Student: The target is EthD, the ethyl tert-butyl ether degradation protein of Stenotrophomonas chelatiphaga: MLVSYAGRLGDRFDREYYMTRHIPMVEEAWMPLGLQSTDVLFSANGDQEIAAVCLCKFKTEGAMHAALSAPETVAIMSDIERFTDIAPTRRILAGP

The starting nanobody is: EVQLVESGGGLVQAGGSLRLSCVASGITLSDLLLAWYRQPPGNERDWVATIFLDSTNYADSVKGRFTVSRDNAKNTLYLQMNSLEPEDTATYYCWDLFNNIWGQGTLVTVSS

Predicted starting complex, target first:
Amino acid sequence: MLVSYAGRLGDRFDREYYMTRHIPMVEEAWMPLGLQSTDVLFSANGDQEIAAVCLCKFKTEGAMHAALSAPETVAIMSDIERFTDIAPTRRILAGP
Amino acid sequence: EVQLVESGGGLVQAGGSLRLSCVASGITLSDLLLAWYRQPPGNERDWVATIFLDSTNYADSVKGRFTVSRDNAKNTLYLQMNSLEPEDTATYYCWDLFNNIWGQGTLVTVSS
């Protein structure tokens, strides 16, 4: 699953909170449910097209569906407002 | 504008059944993370059920009695509630977790 935060001029995105609080929360909740890795990238030059992306890799598509519907996921989604006002977009991607 | 509107609440006797509906406008429900919550009188909102695609989860207190489902053609989320108990009395809300949008709620009262 690819999570994207599309940046606009002046949009809040707290990178330190994201890396030190939010991502650890996601890993703690979802690794027992089949999450394998979280790969985070930020805009290299401060270009505001994309503030951040996270590639969340799951063992299977079924594990991803189960993780998203798990009760632990409520806390993950409720935490977004603590680091950004940007509404994320999510895309389901398949490997080769 | 995106809106979620719950309906189907009412007064029901213990052991009875109700089906709640949550109709979406301005957004397509088919690939969203959706939940039912309930707020008993004088209490905090409690999680009831979650659905993402074909995956569902339920609070222990409702497992086997409640079923969450989605009709993509009608853009509607459902909660089928069976074997209702007085403890199920609450205002029931649908929630789009991806977009952080709540419905206004529908009241369910279960009498003994």

Tutor: All structures and binding effects here are computed predictions, not measurements.

Student: The first mutant has threonine in place of the binder's Ser55, in CDR2, numbering sequentially along each chain. The starting design has no reliable placement, so Ser55 has no known partners. Should this bind worse?

Tutor: Yes, it is predicted to be worse than the start, our reference. It also finds no dependable pose, so contacts cannot say why.

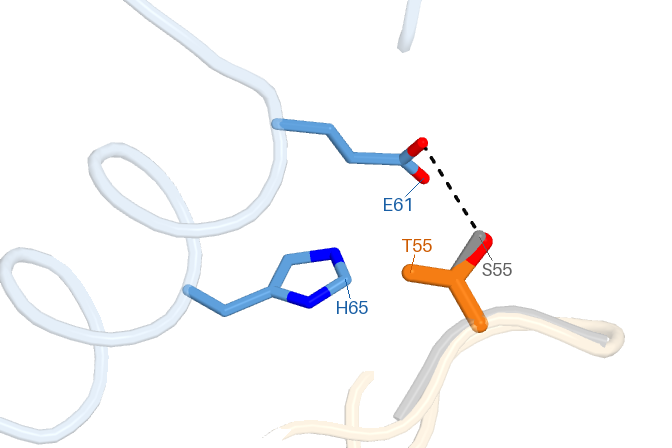
Threonine replacing Ser55 near target Glu61 and His65, the old binder overlaid on the new pose, with the old side chain gray, the new orange and target residues blue. In every panel, a dashed line is a polar contact in that particular model; only those that persist from model to model count as bonds in the text.

Student: Can methionine in place of Leu33, in CDR1 and likewise without known contacts, out-bind the reference?

Tutor: No, it falls short in the prediction. The more flexible side chain leaves the placement unresolved.

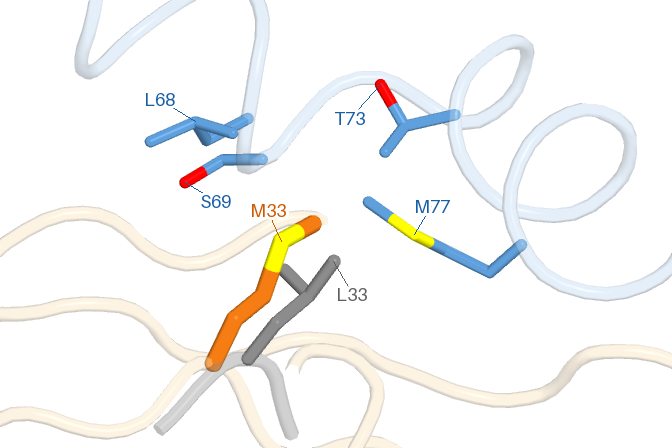
Methionine replacing Leu33, with target Leu68, Ser69, Thr73 and Met77.

Student: Verdict on lysine in place of Asn57, in CDR2, its partners also unknown?

Tutor: Detrimental, as computed. Adding a positive charge produces no trustworthy interface.

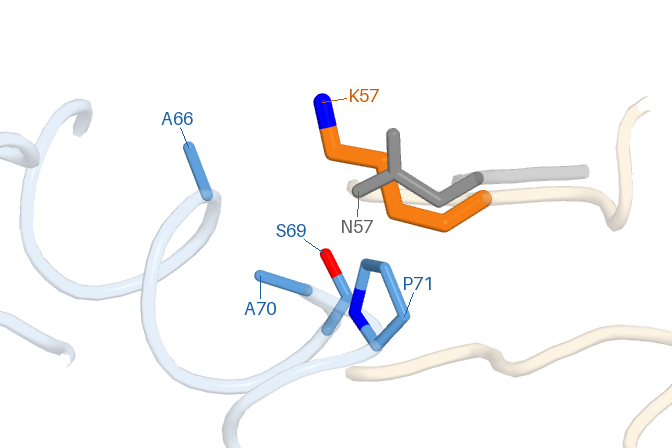
Lysine replacing Asn57, with target Ala66, Ser69, Ala70 and Pro71.

Student: Does tyrosine in place of Thr50, another CDR2 residue without assigned contacts, strengthen binding?

Tutor: No, predicted binding gets weaker. With the large ring, docking remains uncertain.

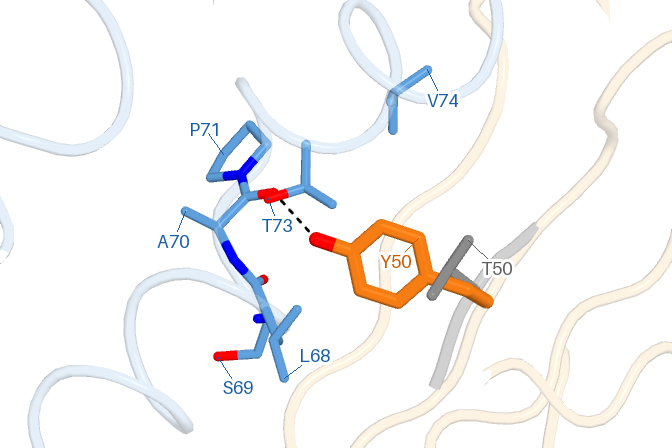
Tyrosine replacing Thr50 near target Leu68, Ser69, Pro71 and Val74, the old binder overlaid on the new pose.

Student: Would lysine in place of Thr50 tighten or loosen the grip?

Tutor: Loosen it, the predictions say, again without a settled pose to interpret.

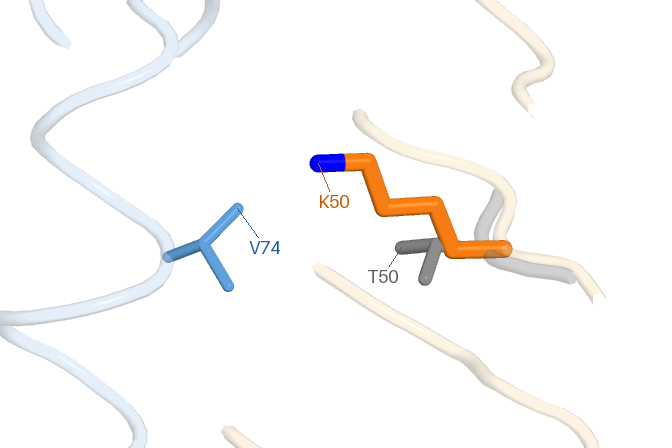
Lysine replacing Thr50, with target Val74.

Student: Does isoleucine in place of Thr50 make a better or a worse binder?

Tutor: A far better one, as modelled, and it becomes the reference. A credible pose appears, with Ile50 against the target's helical Ser69. Isoleucine keeps threonine's branching but is nonpolar, so it probably fits snugly without tyrosine's bulk or lysine's charge.

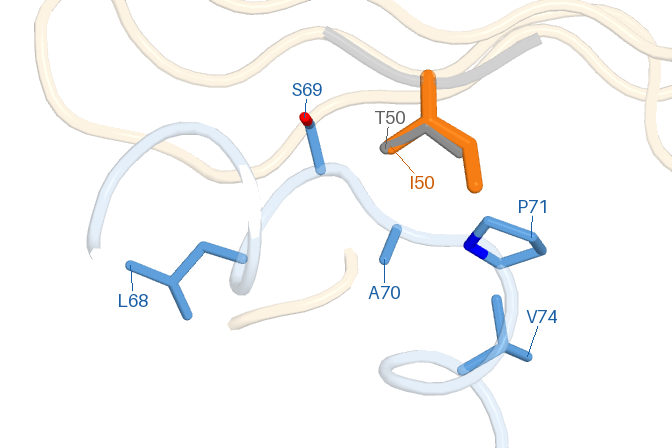
Isoleucine replacing Thr50, with target Leu68, Ser69, Pro71 and Val74.

Student: The binder's Phe52, in CDR2, now rests on the target's His65, Leu68 and Ile92. Should tyrosine in place of Phe52 bind worse?

Tutor: No, it should bind about the same, so phenylalanine stays. Tyrosine misses Ile92 but keeps His65 and Leu68, suggesting that the shared ring does the work.

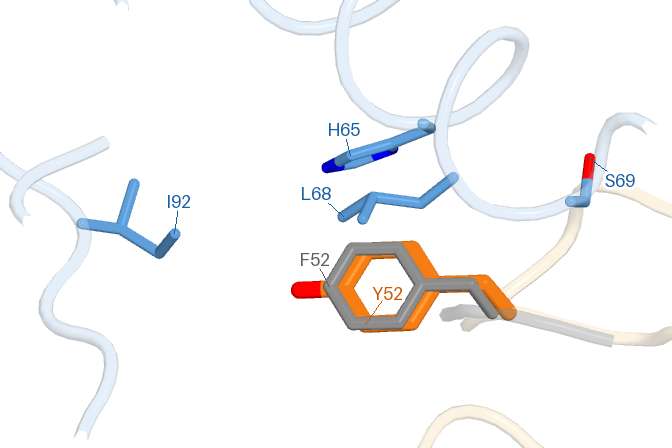
Tyrosine replacing Phe52, with target His65, Leu68, Ser69 and Ile92.

Student: Ser55 touches the target's His65. Can valine in place of Ser55 out-bind the reference?

Tutor: No, it is predicted to fall far short, and the pose becomes unreliable. Valine and threonine both branch close to the backbone, which may crowd this spot or strain the loop.

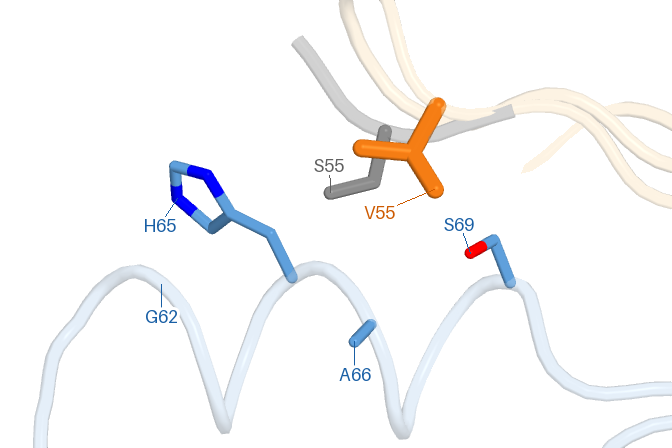
Valine replacing Ser55, with target Gly62, His65, Ala66 and Ser69.

Student: Asn57 lies against the target's Ser69, hydrogen bonding to its side chain and backbone. Verdict on leucine in place of Asn57?

Tutor: Strongly detrimental in the prediction, with no dependable docking left. Leucine is similar in size but cannot make those bonds, so the amide probably helps position the binder.

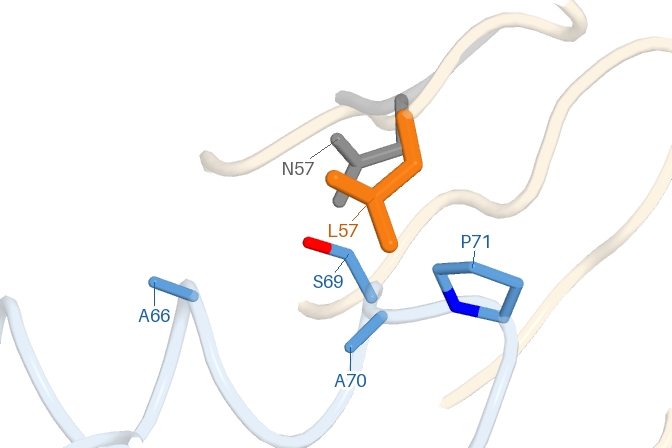
Leucine replacing Asn57 near target Ala66, Ser69, Ala70 and Pro71, the mutant overlaid on the earlier pose.

Student: Does leucine in place of Phe52, the ring on target His65, Leu68 and Ile92, strengthen binding?

Tutor: No, computed binding gets much weaker and the placement turns uncertain. Being hydrophobic seems insufficient without a broad, flat ring.

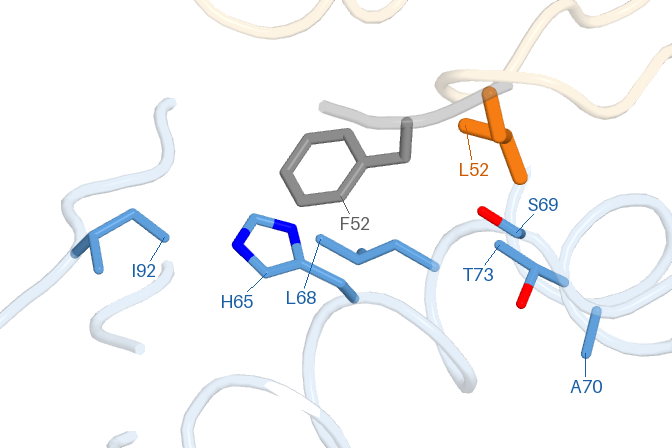
Leucine replacing Phe52, with target His65, Leu68, Ser69 and Ile92.

Student: Leu53, in CDR2, contacts the target's His65. Would tyrosine in place of Leu53 tighten or loosen the grip?

Tutor: Tighten it, by prediction, and this becomes the reference, keeping Ile50. Tyr53 holds His65 and also reaches Ile92 in a target loop, while the binder's Phe52 gains Ser69. The longer aromatic side chain likely bridges helix and loop.

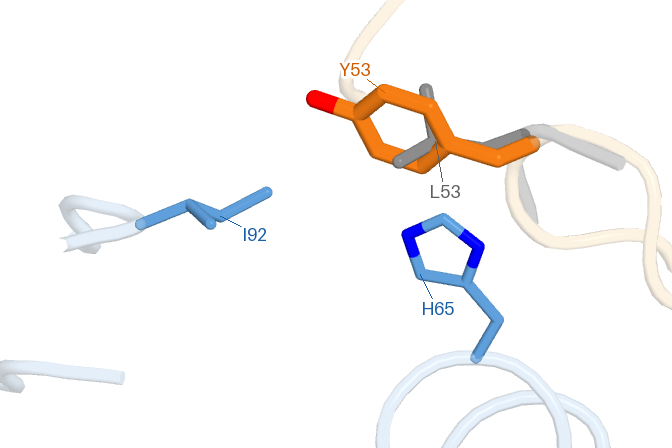
Tyrosine replacing Leu53, with target His65 and Ile92.

Student: Leu97, in CDR3, leans on the target's Val74. Does tryptophan in place of Leu97 make a better or a worse binder?

Tutor: A much worse one, as computed. Trp97 meets the target's Met1, Leu68, Met77 and Arg90, with a backbone hydrogen bond to Arg90, and other binder residues gain contacts too. But the pose shifts: Trp47 and Ile50 leave the target's Pro71, and Tyr53 leaves Ile92. The bulky ring apparently buys its contacts by disturbing a better arrangement.

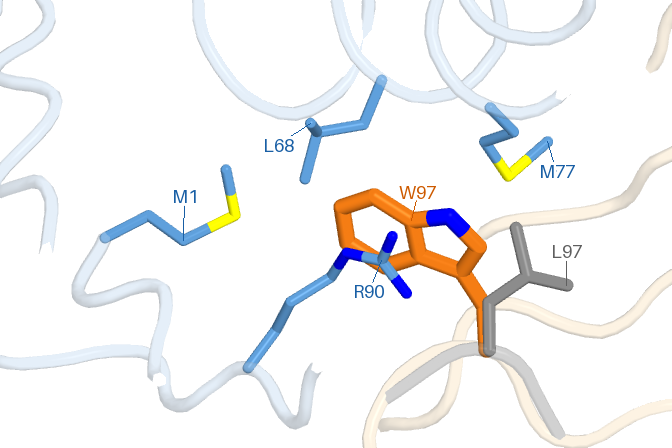
Tryptophan replacing Leu97 near target Met1, Leu68, Met77 and Arg90, the old binder overlaid on the new pose.

Student: Trp95, in CDR3, also touches target Val74. Should valine in place of Trp95 bind worse?

Tutor: No, it should bind better, and it joins Ile50 and Tyr53 in the new reference. Val95 has no lasting target contact, Leu97 loses Val74 and Ile50 loses Pro71, so contacts do not explain the gain. Perhaps less bulk lets CDR3 sit more comfortably.

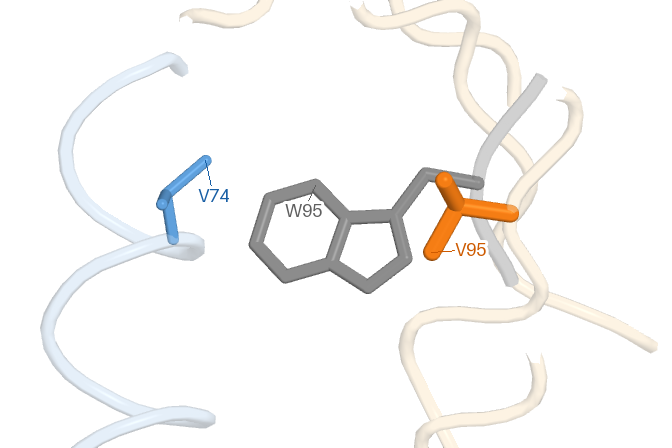
Valine replacing Trp95, with target Val74.

Student: Phe98, in CDR3, lies on the target's Leu68, Met77 and Arg90. Can leucine in place of Phe98 out-bind the reference?

Tutor: No, the prediction puts it far behind. Leu98 keeps Met77 and Arg90 but misses Leu68, and Tyr53 loses Ile92. New contacts from the binder's Trp47, Asn57 and Leu97 do not compensate. It probably takes the ring to span this patch from Leu68 to the strand bearing Arg90.

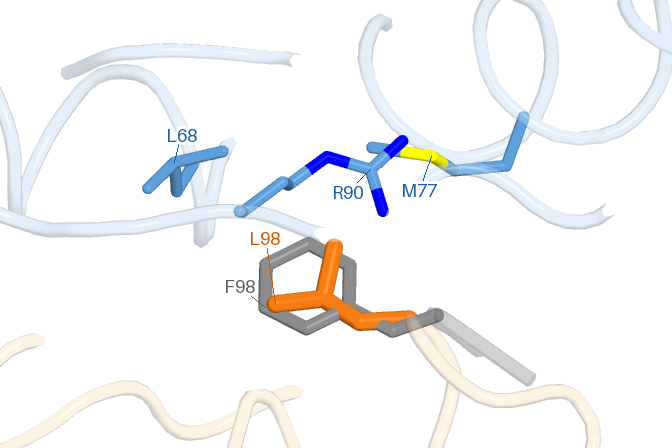
Leucine replacing Phe98, with target Leu68, Met77 and Arg90.

Student: Ile50 sits against target Ser69. Verdict on threonine in place of Ile50, restoring the original residue?

Tutor: Highly detrimental, as modelled. Thr50 still touches Ser69, and the binder's Leu33, Trp47 and Asn57 even add contacts, so the pairings alone give no explanation. I infer that the site prefers isoleucine's fuller nonpolar surface to a partly buried hydroxyl.

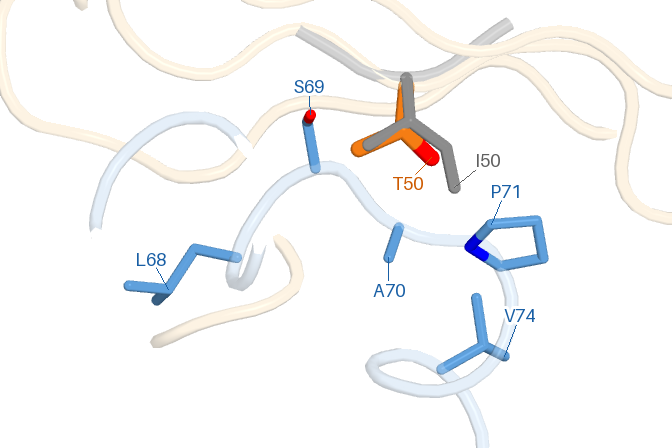
Threonine replacing Ile50, with target Leu68, Ser69, Pro71 and Val74.

Student: Phe52 now covers target His65, Leu68 and Ser69. Does threonine in place of Phe52 strengthen binding?

Tutor: No, expected binding drops sharply, and no reliable pose remains. Like leucine, threonine lacks the aromatic face that phenylalanine and tyrosine seem to lay along this helix.

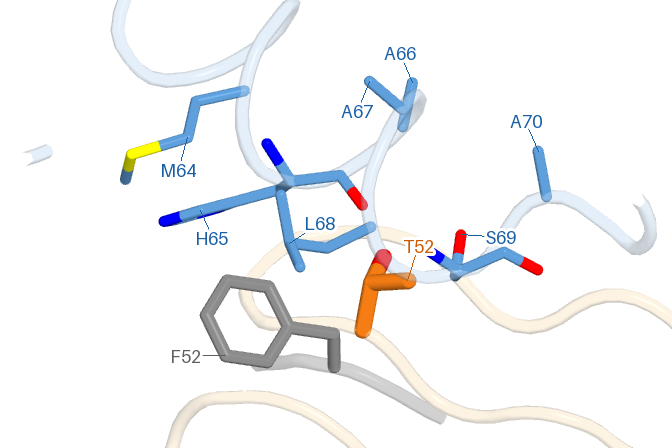
Threonine replacing Phe52 near target His65, Leu68 and Ser69, the mutant overlaid on the earlier pose.

Student: Would histidine in place of Ser55, which still touches target His65, tighten or loosen the grip?

Tutor: Loosen it, according to the prediction. The new histidine reaches the target's His65 and Ala66, and Trp47 gains Val74, but Tyr53 loses Ile92. Threonine, valine and histidine are all larger than serine, so space may be limited here.

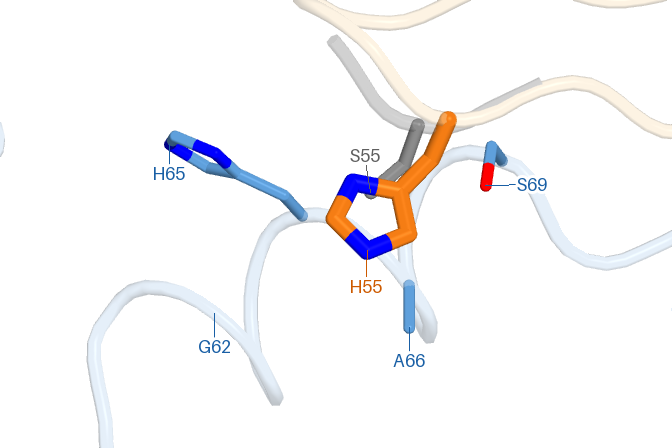
Histidine replacing Ser55, with target Gly62, His65, Ala66 and Ser69.

Student: Tyr53 spans target His65 and Ile92. Does asparagine in place of Tyr53 make a better or a worse binder?

Tutor: A worse one, as predicted. Asn53 keeps only His65, although Trp47 picks up the target's Val74. Like the original leucine, asparagine seems too short to reach Ile92.

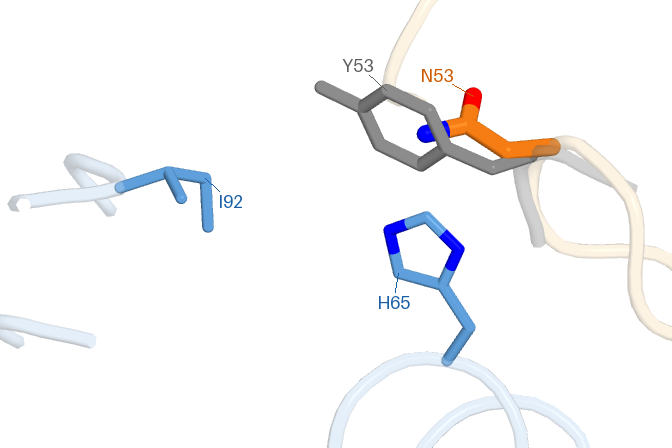
Asparagine replacing Tyr53, with target His65 and Ile92.

Student: Which design is best overall?

Tutor: The one with isoleucine in place of Thr50, tyrosine in place of Leu53 and valine in place of Trp95. It is predicted to bind far better than the start, with a well-defined interface.

Its sequence is: EVQLVESGGGLVQAGGSLRLSCVASGITLSDLLLAWYRQPPGNERDWVAIIFYDSTNYADSVKGRFTVSRDNAKNTLYLQMNSLEPEDTATYYCVDLFNNIWGQGTLVTVSS

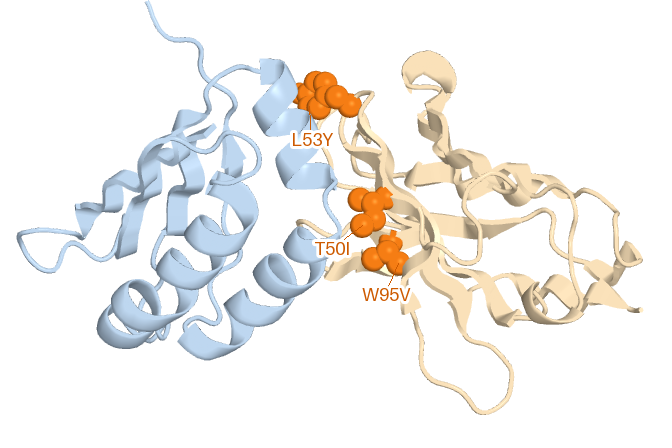
The final complex, with the target pale blue, the binder pale orange and the side chains that differ from the start as orange spheres.

Student: So what does this target want from a binder?

Tutor: The predictions favor covering its helical surface around His65, Leu68 and Ser69, extending to Pro71, Met77, Arg90 and Ile92. CDR2 supplies most of that: nonpolar isoleucine at binder position 50 against Ser69, an aromatic ring at 52 over His65, Leu68 and Ser69, tyrosine at 53 reaching Ile92, a small serine at 55 beside His65, and asparagine at 57 hydrogen bonding to Ser69's backbone.

In CDR3, they favor phenylalanine at 98 across Leu68, Met77 and Arg90, with valine at 95 and leucine at 97. The binder's Leu33 on Leu68 and framework Trp47 on Pro71 complete the interface.

They disfavor losing the rings at 52, 53 or 98, putting threonine, lysine or tyrosine at 50, enlarging 55, removing the amide at 57, and having tryptophan at 95 or 97. Extra contacts alone are a poor guide, since several mutants gain them and are still predicted to bind worse.